# Substitutions in a minibinder against a Selenomonas PemK/MazF family toxin

The target was a type II toxin-antitoxin system PemK/MazF family toxin from Selenomonas.

Target sequence: MPLPREVWIAKFPFDDDPAQSKNRPIIIYAVNNTNFIVVGIKVTSHARRLSDSFDIDLLDWKAANLQRPSVARVSKLTDLSAHNCLKKIGVLSERDWNAVSQTVSRFYQSQCKENTPTIPHKRKITMQKNSTREDRGNSR

Starting binder sequence: QLKLLSKSKESKTIRWAIIFLFLLEEQVLPILHKGSLKEMEKIMKKDFKQFEKEQEKKSGISKKTKKELKEMYKESLEQTKERLKAKKKQ

Predicted complex (target, then binder):
Amino acid sequence: MPLPREVWIAKFPFDDDPAQSKNRPIIIYAVNNTNFIVVGIKVTSHARRLSDSFDIDLLDWKAANLQRPSVARVSKLTDLSAHNCLKKIGVLSERDWNAVSQTVSRFYQSQCKENTPTIPHKRKITMQKNSTREDRGNSR
Amino acid sequence: QLKLLSKSKESKTIRWAIIFLFLLEEQVLPILHKGSLKEMEKIMKKDFKQFEKEQEKKSGISKKTKKELKEMYKESLEQTKERLKAKKKQ
């Protein structure tokens, strides 16, 4: 079973013809073990699209074992059978994972106004006693 | 069963539920260091009930999808408990 933050080669559907697919790198964002489903984010070596505020440059693409400078195209996330995840190739760096995760949160919120459920209210970690850090990489 | 999830409104509901539960898990994880499992379960149950309510209002939820959402919630809760146990051992 793939895990969140991992980078896999997977059968990923074409945008304009979901009945067709191509093997490509994806980022695993979230998983459901019961149904054997992952939510995967398209990774591409094409440059960021100026019109797509959900494209994120993967700064540490080498450390994730990608072969070229790469972009996470969060607007193209989709659910996939985990059987379509063929080979684990790497894991995102912490900073790339944080950037991707923040972008998915923002993307989800942009979809809620049309036909998606409200994102859970982000509960900030309360610094009630002192300012000593124990952050898990999530925003406050 | 797997192909069914990729092609329907129910598939979109399941996709959003997976994302929602992951966001919720990431939100409650810091609380688990400082709060009780009881408080964590209260937050997750409340927020997931709200998700189901909004999904029902916007598009409706079939009996089959309601059952799947309940199973997904239970999985998410168990995974969060396991992450807490793993952190306590470190």

All structures were predicted, and every binding outcome was computed from their interfaces rather than measured.

## The interface margins and the target's Asn32–Asn35 segment

Trial 1 made the substitution S6Q in the binder's first helix, where Ser6 had no consistent contact with the target. Predicted affinity was essentially unchanged, and the starting binder remained the best design so far. Gln6 found no partner either, and the neighboring Leu5 lost its contact with target Ile37 at no evident cost.

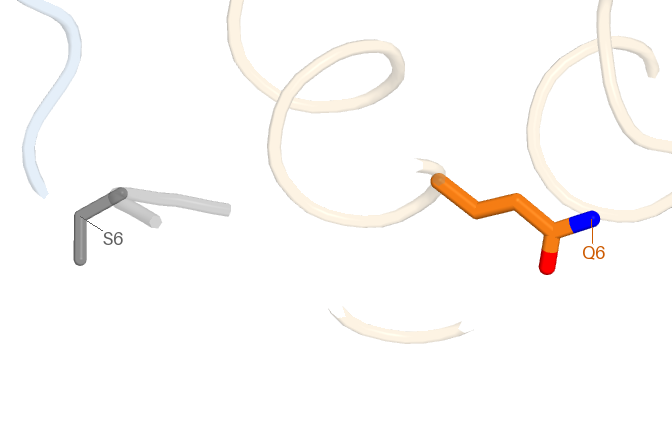
S6Q is shown with the old binder overlaid on the new pose, in the close-up colors of gray for the old side chain, orange for the new and blue for target residues, none of which is near enough to be drawn here. Only one of the repeated predictions is pictured each time, with dashes for its possible hydrogen bonds; only those that persist from model to model count as bonds in the text.

In trial 2, M72L replaced a third-helix methionine that only grazed target Asn32 and Asn35. The variant was predicted to bind worse and was set aside. Leu72 rested against Asn32, but the binder moved and its Ile18 lost contact with target Val31. A flexible methionine may fit beside these polar residues more easily than a branched leucine.

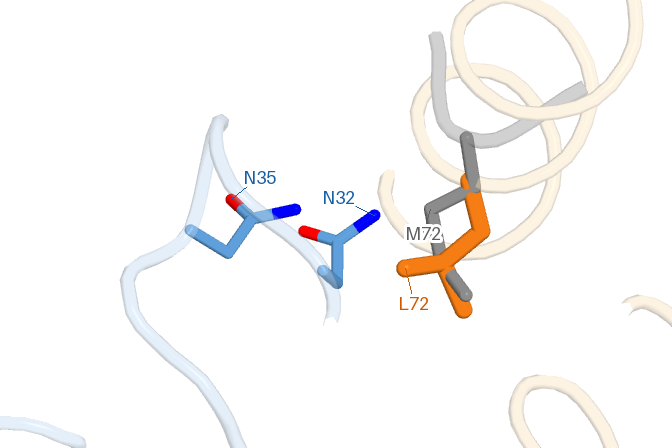
M72L is shown with target Asn32 and Asn35.

Trial 3 tested E54I in the second helix, where Glu54 lay at the edge of contact with target Pro117 and Thr118. The design was expected to bind about as well as before and was not kept. In an altered pose, Ile54 met target Glu114 and Asn115, polar residues that probably offered little reward for a hydrophobic side chain.

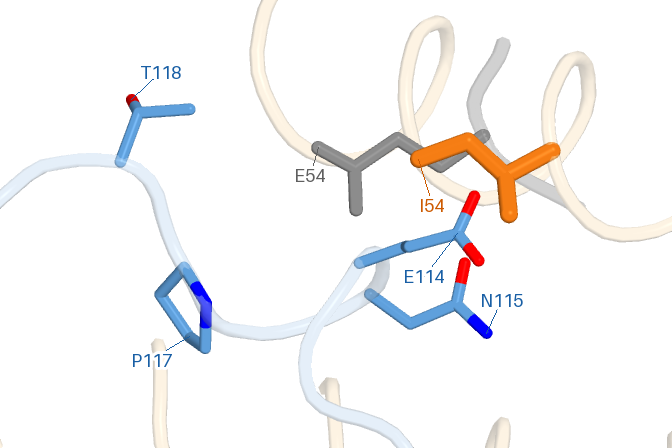
E54I is shown with target Glu114, Asn115, Pro117 and Thr118.

Trial 4 combined F51Y and E75Q. Binder Phe51 had leaned on target Pro117, while Glu75 had hydrogen-bonded to target Asn32 and Thr34 and to the backbone of Asn33 and Thr34. Predicted affinity fell, and the pair was dropped. Tyr51 only brushed target Tyr108 and Thr118, and Gln75 held on to Thr34 alone. A carboxylate suits the exposed backbone NH groups at the start of a helix, as here, so losing it may have mattered, although either substitution could have been responsible.

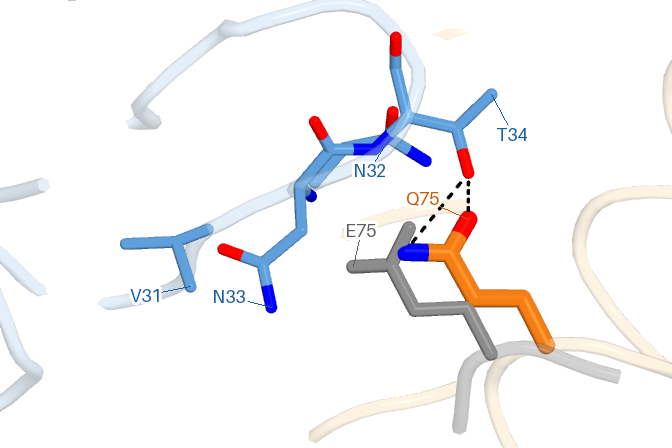
E75Q is shown with target Val31, Asn32, Asn33 and Thr34.

## The target's C-terminal loop and Asn35

Trial 5 paired L23Y with E71R. Leu23, in the binder's first helix, had sat against target Tyr108 and Ile119, and Glu71, in the third, had scarcely reached target Thr34. This design was expected to be a much weaker binder and was discarded. Tyr23 hydrogen-bonded to the target backbone from Pro120 to Lys122, and Arg71 to target Asn35. However, binder Ile18 lost target Val31 and binder Ile19 lost target Tyr108. The new polar bonds may have come at the expense of hydrophobic packing, though the effects of the two substitutions could not be separated.

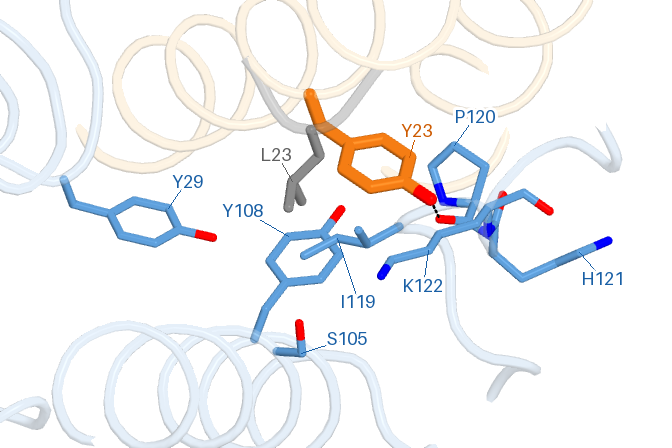
L23Y is shown with target Tyr108 and the stretch from Ile119 to Lys122.

Q27L and M72Y came together in trial 6. Gln27, in the binder's first helix, had hydrogen-bonded to the backbone of target His121, and Met72 had lightly touched target Asn32 and Asn35. The pair was predicted to weaken binding greatly and was not retained. Leu27 traded the hydrogen bond for contact with target Ile119, while Tyr72 lay against both asparagines and bonded to Asn35. As with M72L, binder Ile18 parted from target Val31, suggesting that replacing Met72 disturbed nearby packing, although Q27L may have contributed.

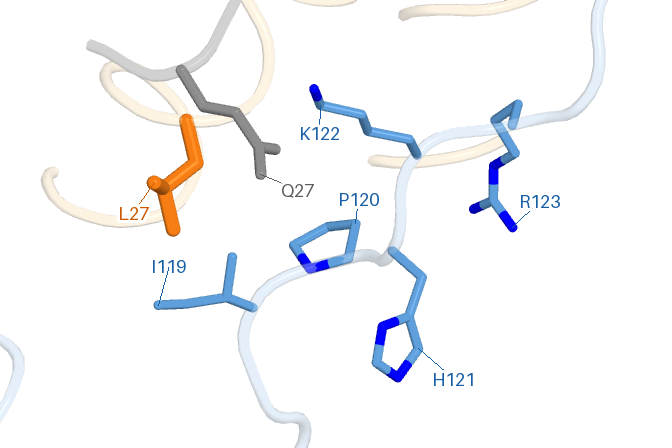
Q27L is shown with the target stretch from Ile119 to Arg123.

Trial 7 introduced D47Q and E54N in the binder's second helix. Asp47 had formed a salt bridge with target Arg123, and Glu54 had made only glancing contact with target Pro117 and Thr118. Predicted affinity rose, and this became the best design so far, with both substitutions carried forward. Gln47 lay against target Thr118 and hydrogen-bonded to its backbone, while Asn54 bonded to target Asn115 and the backbone of Glu114. Neutral amides can both donate and accept hydrogen bonds, which plausibly suited this loop's exposed backbone. That would fit the lack of gain from isoleucine at position 54, but neither substitution was tested alone.

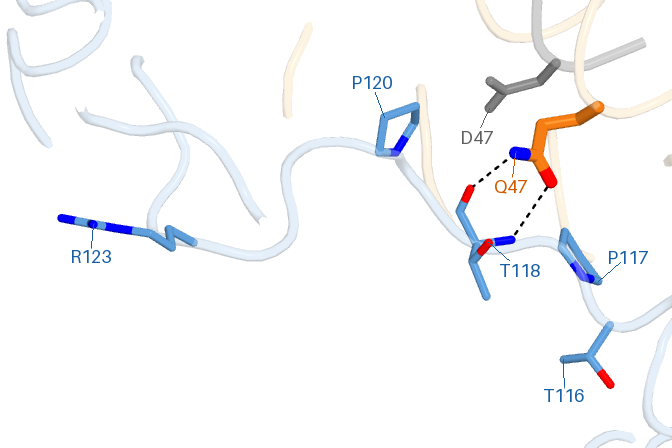
D47Q is shown with target Thr116, Pro117, Thr118, Pro120 and Arg123.

In trial 8, G35I altered the loop after the binder's first helix, where Gly35 had no lasting target contact. The variant was predicted to bind better and took over as the best design so far. Ile35 itself only skimmed target Ile125, but the complex rearranged. Binder Leu23 left target Tyr108 and gained Thr116, binder Asn54 gained a hydrogen bond to target Glu114, and binder Lys58 bonded to the backbone of target Cys112. The benefit may have been indirect, since replacing glycine restricts a loop's flexibility.

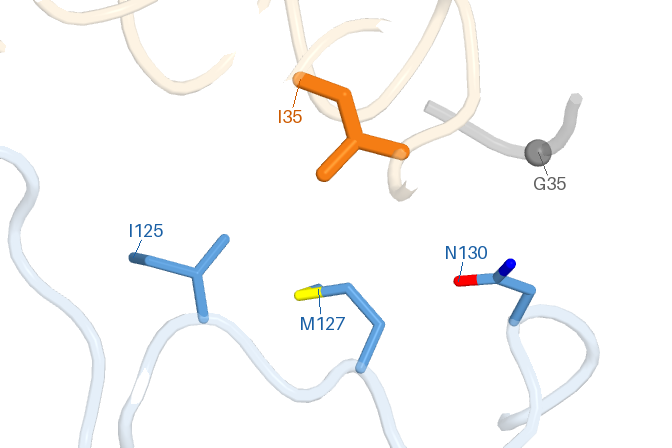
G35I is shown with target Ile125, Met127 and Asn130, with the old binder overlaid on the new pose.

Trial 9 applied E68I to a third-helix glutamate that had no regular partner on the target. Predicted affinity held steady, and the substitution was left out. Ile68 made marginal contact with target Asn35. As the pose adjusted, the bonds to target Glu114 and Cys112 gained in trial 8 disappeared and packing appeared elsewhere, so those bonds seemed replaceable.

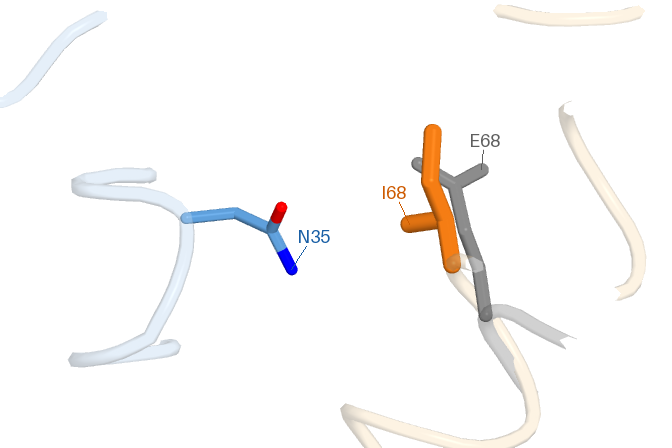
E68I is shown with target Asn35.

## The binder's first helix and its neighbors

Trial 10 tested I18H. Binder Ile18 had nestled among target Ala30, Val31, Asn32, Ile37 and Val39, on a largely nonpolar strand surface. Predicted affinity fell sharply, and the variant was rejected. The complex could not be modelled with confidence, so no new contacts could be assigned. A flat, polar imidazole was probably a poor match for a site that accommodated a branched aliphatic side chain.

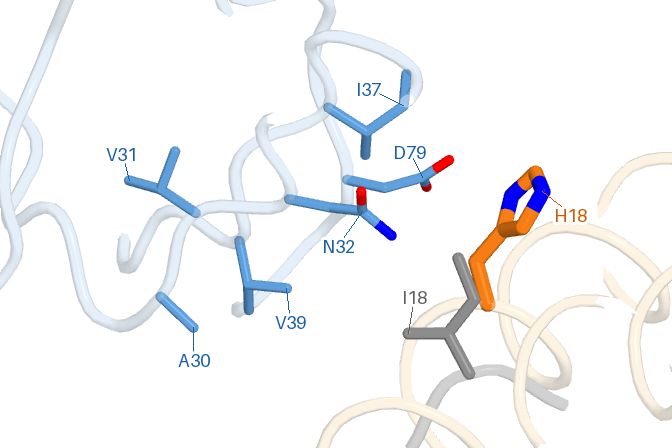
I18H is shown with target Ala30, Val31, Asn32, Ile37, Val39 and Asp79.

Trial 11 combined Q27L with S76A. Binder Gln27 now hydrogen-bonded to the backbone of target Pro117 and touched Ile119, whereas Ser76, in the third helix, had no stable contact. The design was predicted to bind about as well as the best design so far and did not replace it. In a rearranged complex, Leu27 lay along target Pro117, Thr118 and Ile119, and Ala76 remained unengaged. Nonpolar contact may have offset the lost hydrogen bond. This tolerance cast further suspicion on M72Y in trial 6, although the background design differed.

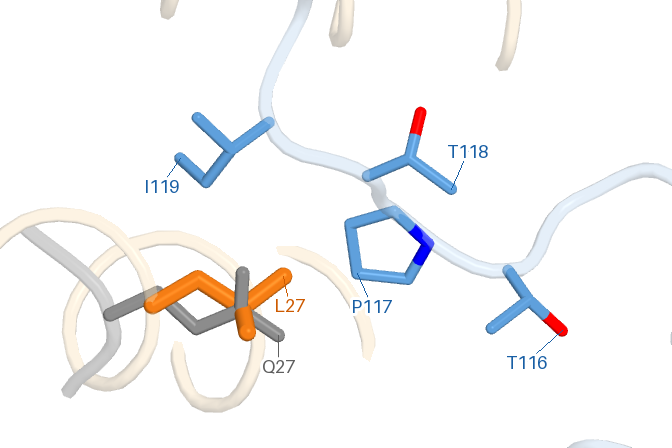
Q27L is shown with target Thr116, Pro117, Thr118 and Ile119.

In trial 12, I31N replaced a first-helix isoleucine that rested on target Ile119. No clear change in binding was predicted, and Ile31 stayed. Asn31 still reached Ile119 in a modified pose, suggesting that this contact did not require a hydrophobic side chain.

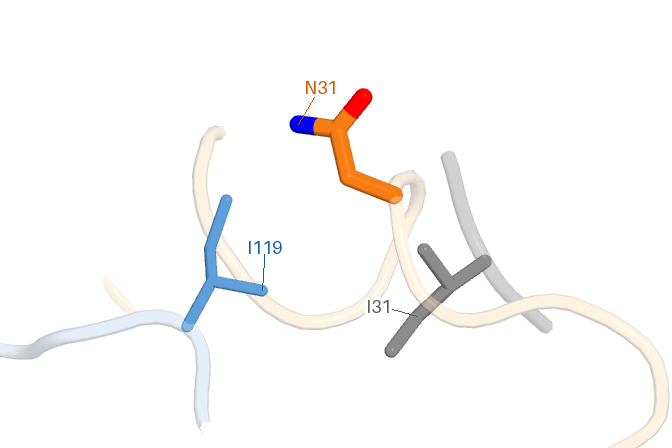
I31N is shown with target Ile119, with the old binder overlaid on the new pose.

Trial 13 joined I19V with K42D. Binder Ile19 had contacted target Tyr29, Val39, Leu77 and Tyr108, and Lys42, in the second helix, had only just reached target Ser139. Predicted affinity stayed level, and neither substitution was adopted. Val19 kept all these partners except Leu77, which binder Trp16 picked up, perhaps compensating for the shorter side chain. Asp42 had no persistent contact.

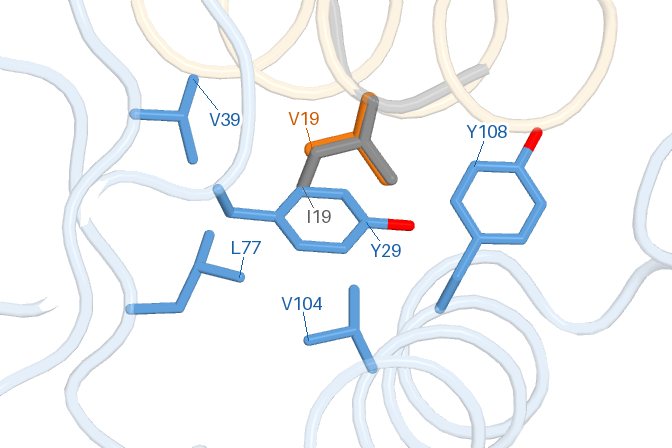
I19V is shown with target Tyr29, Val39, Leu77, Val104 and Tyr108.

Trial 14 made K34I and K38F on either side of the binder's first loop. Lys34 had grazed target Ile125, and Lys38 had not engaged the target. The result was expected to be a weaker binder and was set aside. Ile34 settled against Ile125, Phe38 found no partner, and binder Arg15 lost its packing against target Thr78. These contacts did not clearly explain the decline.

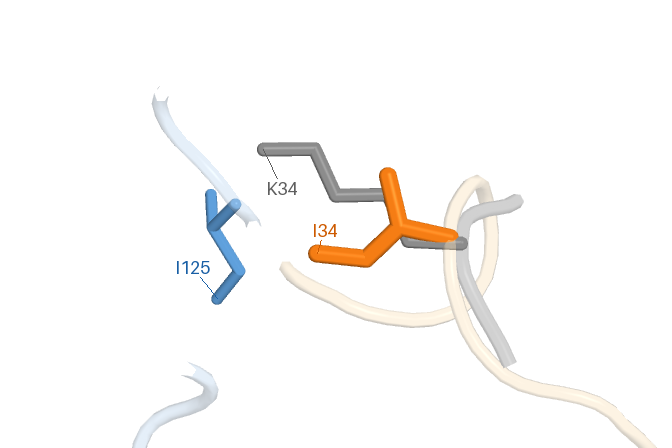
K34I is shown with target Ile125.

## The middle of the binder's first helix

Trial 15 combined S6Q with L23Q. Binder Ser6 still lacked a partner, and Leu23 lay against target Thr116 and Pro117. The pair was predicted to leave binding much the same and was not carried forward. Gln6 stayed clear of the target, while Gln23 preserved the leucine's contacts and added hydrogen bonds to target Tyr29 and Ser105. These may only have repaid the cost of removing an amide from water.

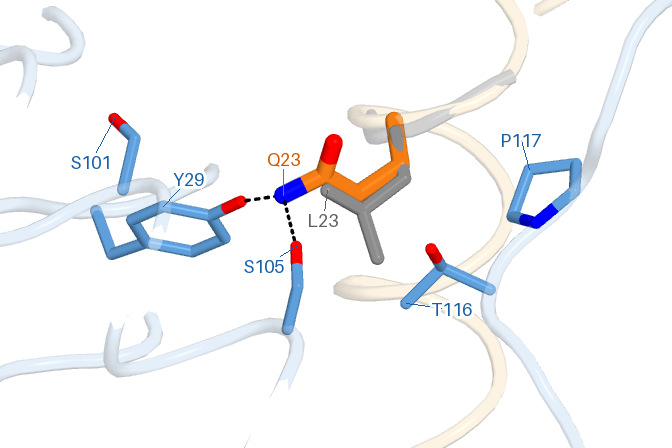
L23Q is shown with target Tyr29, Ser101, Ser105, Thr116 and Pro117.

In trial 16, L23A shortened the same binder leucine beside target Thr116 and Pro117. The variant was expected to be a comparable binder, so Leu23 was kept. The pose changed, but Ala23 still touched both residues, implying that the outer part of the leucine contributed little.

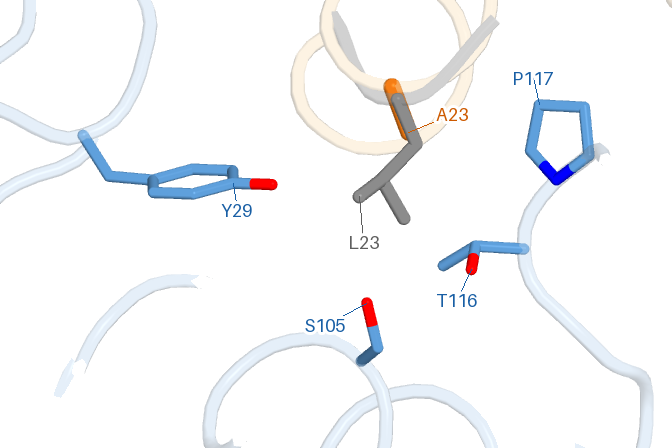
L23A is shown with target Tyr29, Ser105, Thr116 and Pro117.

Trial 17 tested F22G, removing a binder ring that had been lodged among target Pro4, Tyr29, Ala30 and Trp97. The substitution was predicted to weaken binding and was dropped. Gly22 retained only faint contact with Tyr29 and Ala30, and as the binder repositioned, its Arg15 lost target Leu77 and Thr78. The likely cause was an emptied hydrophobic site, possibly compounded by glycine's tendency to destabilize helices.

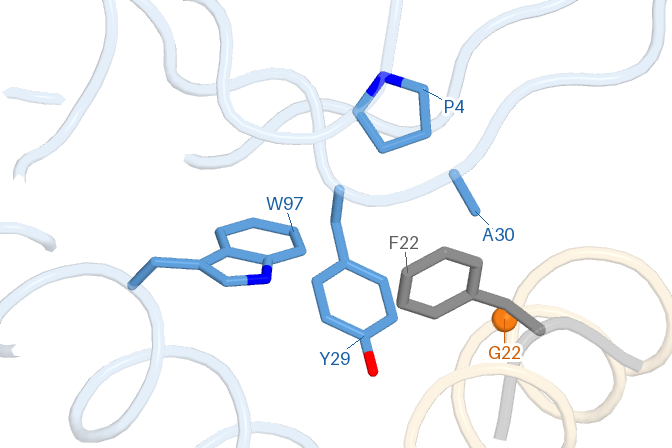
F22G is shown with target Pro4, Tyr29, Ala30 and Trp97.

In trial 18, R15K replaced a binder arginine that ran along target Leu77, Thr78 and Asp79, hydrogen-bonding to Thr78 and forming a salt bridge with Asp79. Predicted affinity dropped, and Arg15 was retained. In a displaced pose, Lys15 bonded to the Leu77 backbone and touched Asp79 without the salt bridge. Positive charge alone seemed insufficient, probably because arginine's longer reach and broad guanidinium group let it engage Thr78 and Asp79 together.

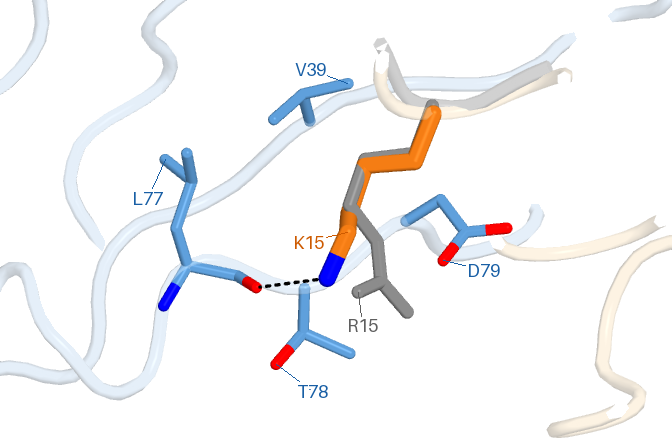
R15K is shown with target Val39, Leu77, Thr78 and Asp79.

Trial 19 made L23I, again at the binder leucine facing target Thr116 and Pro117. Predicted affinity was about the same, and the substitution was not adopted. Ile23 kept both contacts despite a change in pose, consistent with a position that tolerated small and medium side chains.

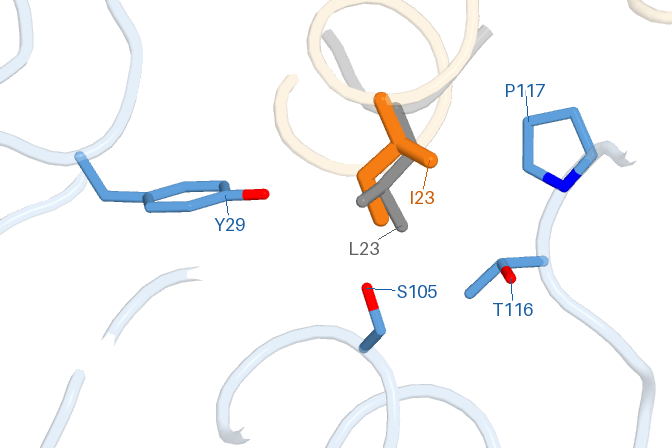
L23I is shown with target Tyr29, Ser105, Thr116 and Pro117.

## The complex as a whole

The best design overall came from trial 8 and carried G35I, D47Q and E54N. It was predicted to bind better than the starting binder, and its interface was modelled with confidence.

Final binder sequence: QLKLLSKSKESKTIRWAIIFLFLLEEQVLPILHKISLKEMEKIMKKQFKQFEKNQEKKSGISKKTKKELKEMYKESLEQTKERLKAKKKQ

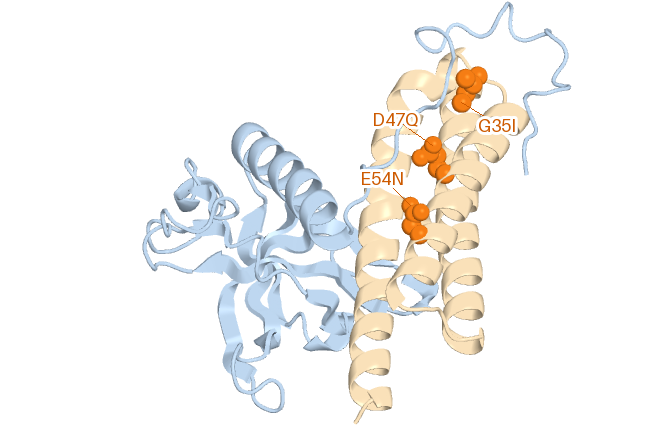
The whole final complex is shown with the target in pale blue, the binder in pale orange and the side chains that differ from the start as orange spheres.

The predictions favored an interface built on the binder's first helix. It called for a branched aliphatic residue at position 18 against target Ala30, Val31, Ile37 and Val39, a large hydrophobic ring at 22 beside target Tyr29 and Trp97, and arginine at 15 for target Thr78 and Asp79. Isoleucine or valine served at 19, between target Tyr29, Val39 and Tyr108. Binder Trp16 and Phe20 also contacted Tyr108 but were never varied.

Along the target's C-terminal loop, the predictions favored the amide pair Gln47 and Asn54, along with isoleucine in place of glycine at binder position 35. They also supported keeping binder Met72 and, less certainly, Phe51 and Glu75, the latter for its hydrogen bonds to target Asn32 through Thr34. Binder positions 6, 23, 27, 31 and 68 accepted substitutions without predicted gain, though tyrosine at 23 remained suspect. The changes to avoid were those that put a polar ring at 18, emptied the site at 22, swapped the arginine at 15 for lysine, or added peripheral contacts while loosening the first helix's hydrophobic packing.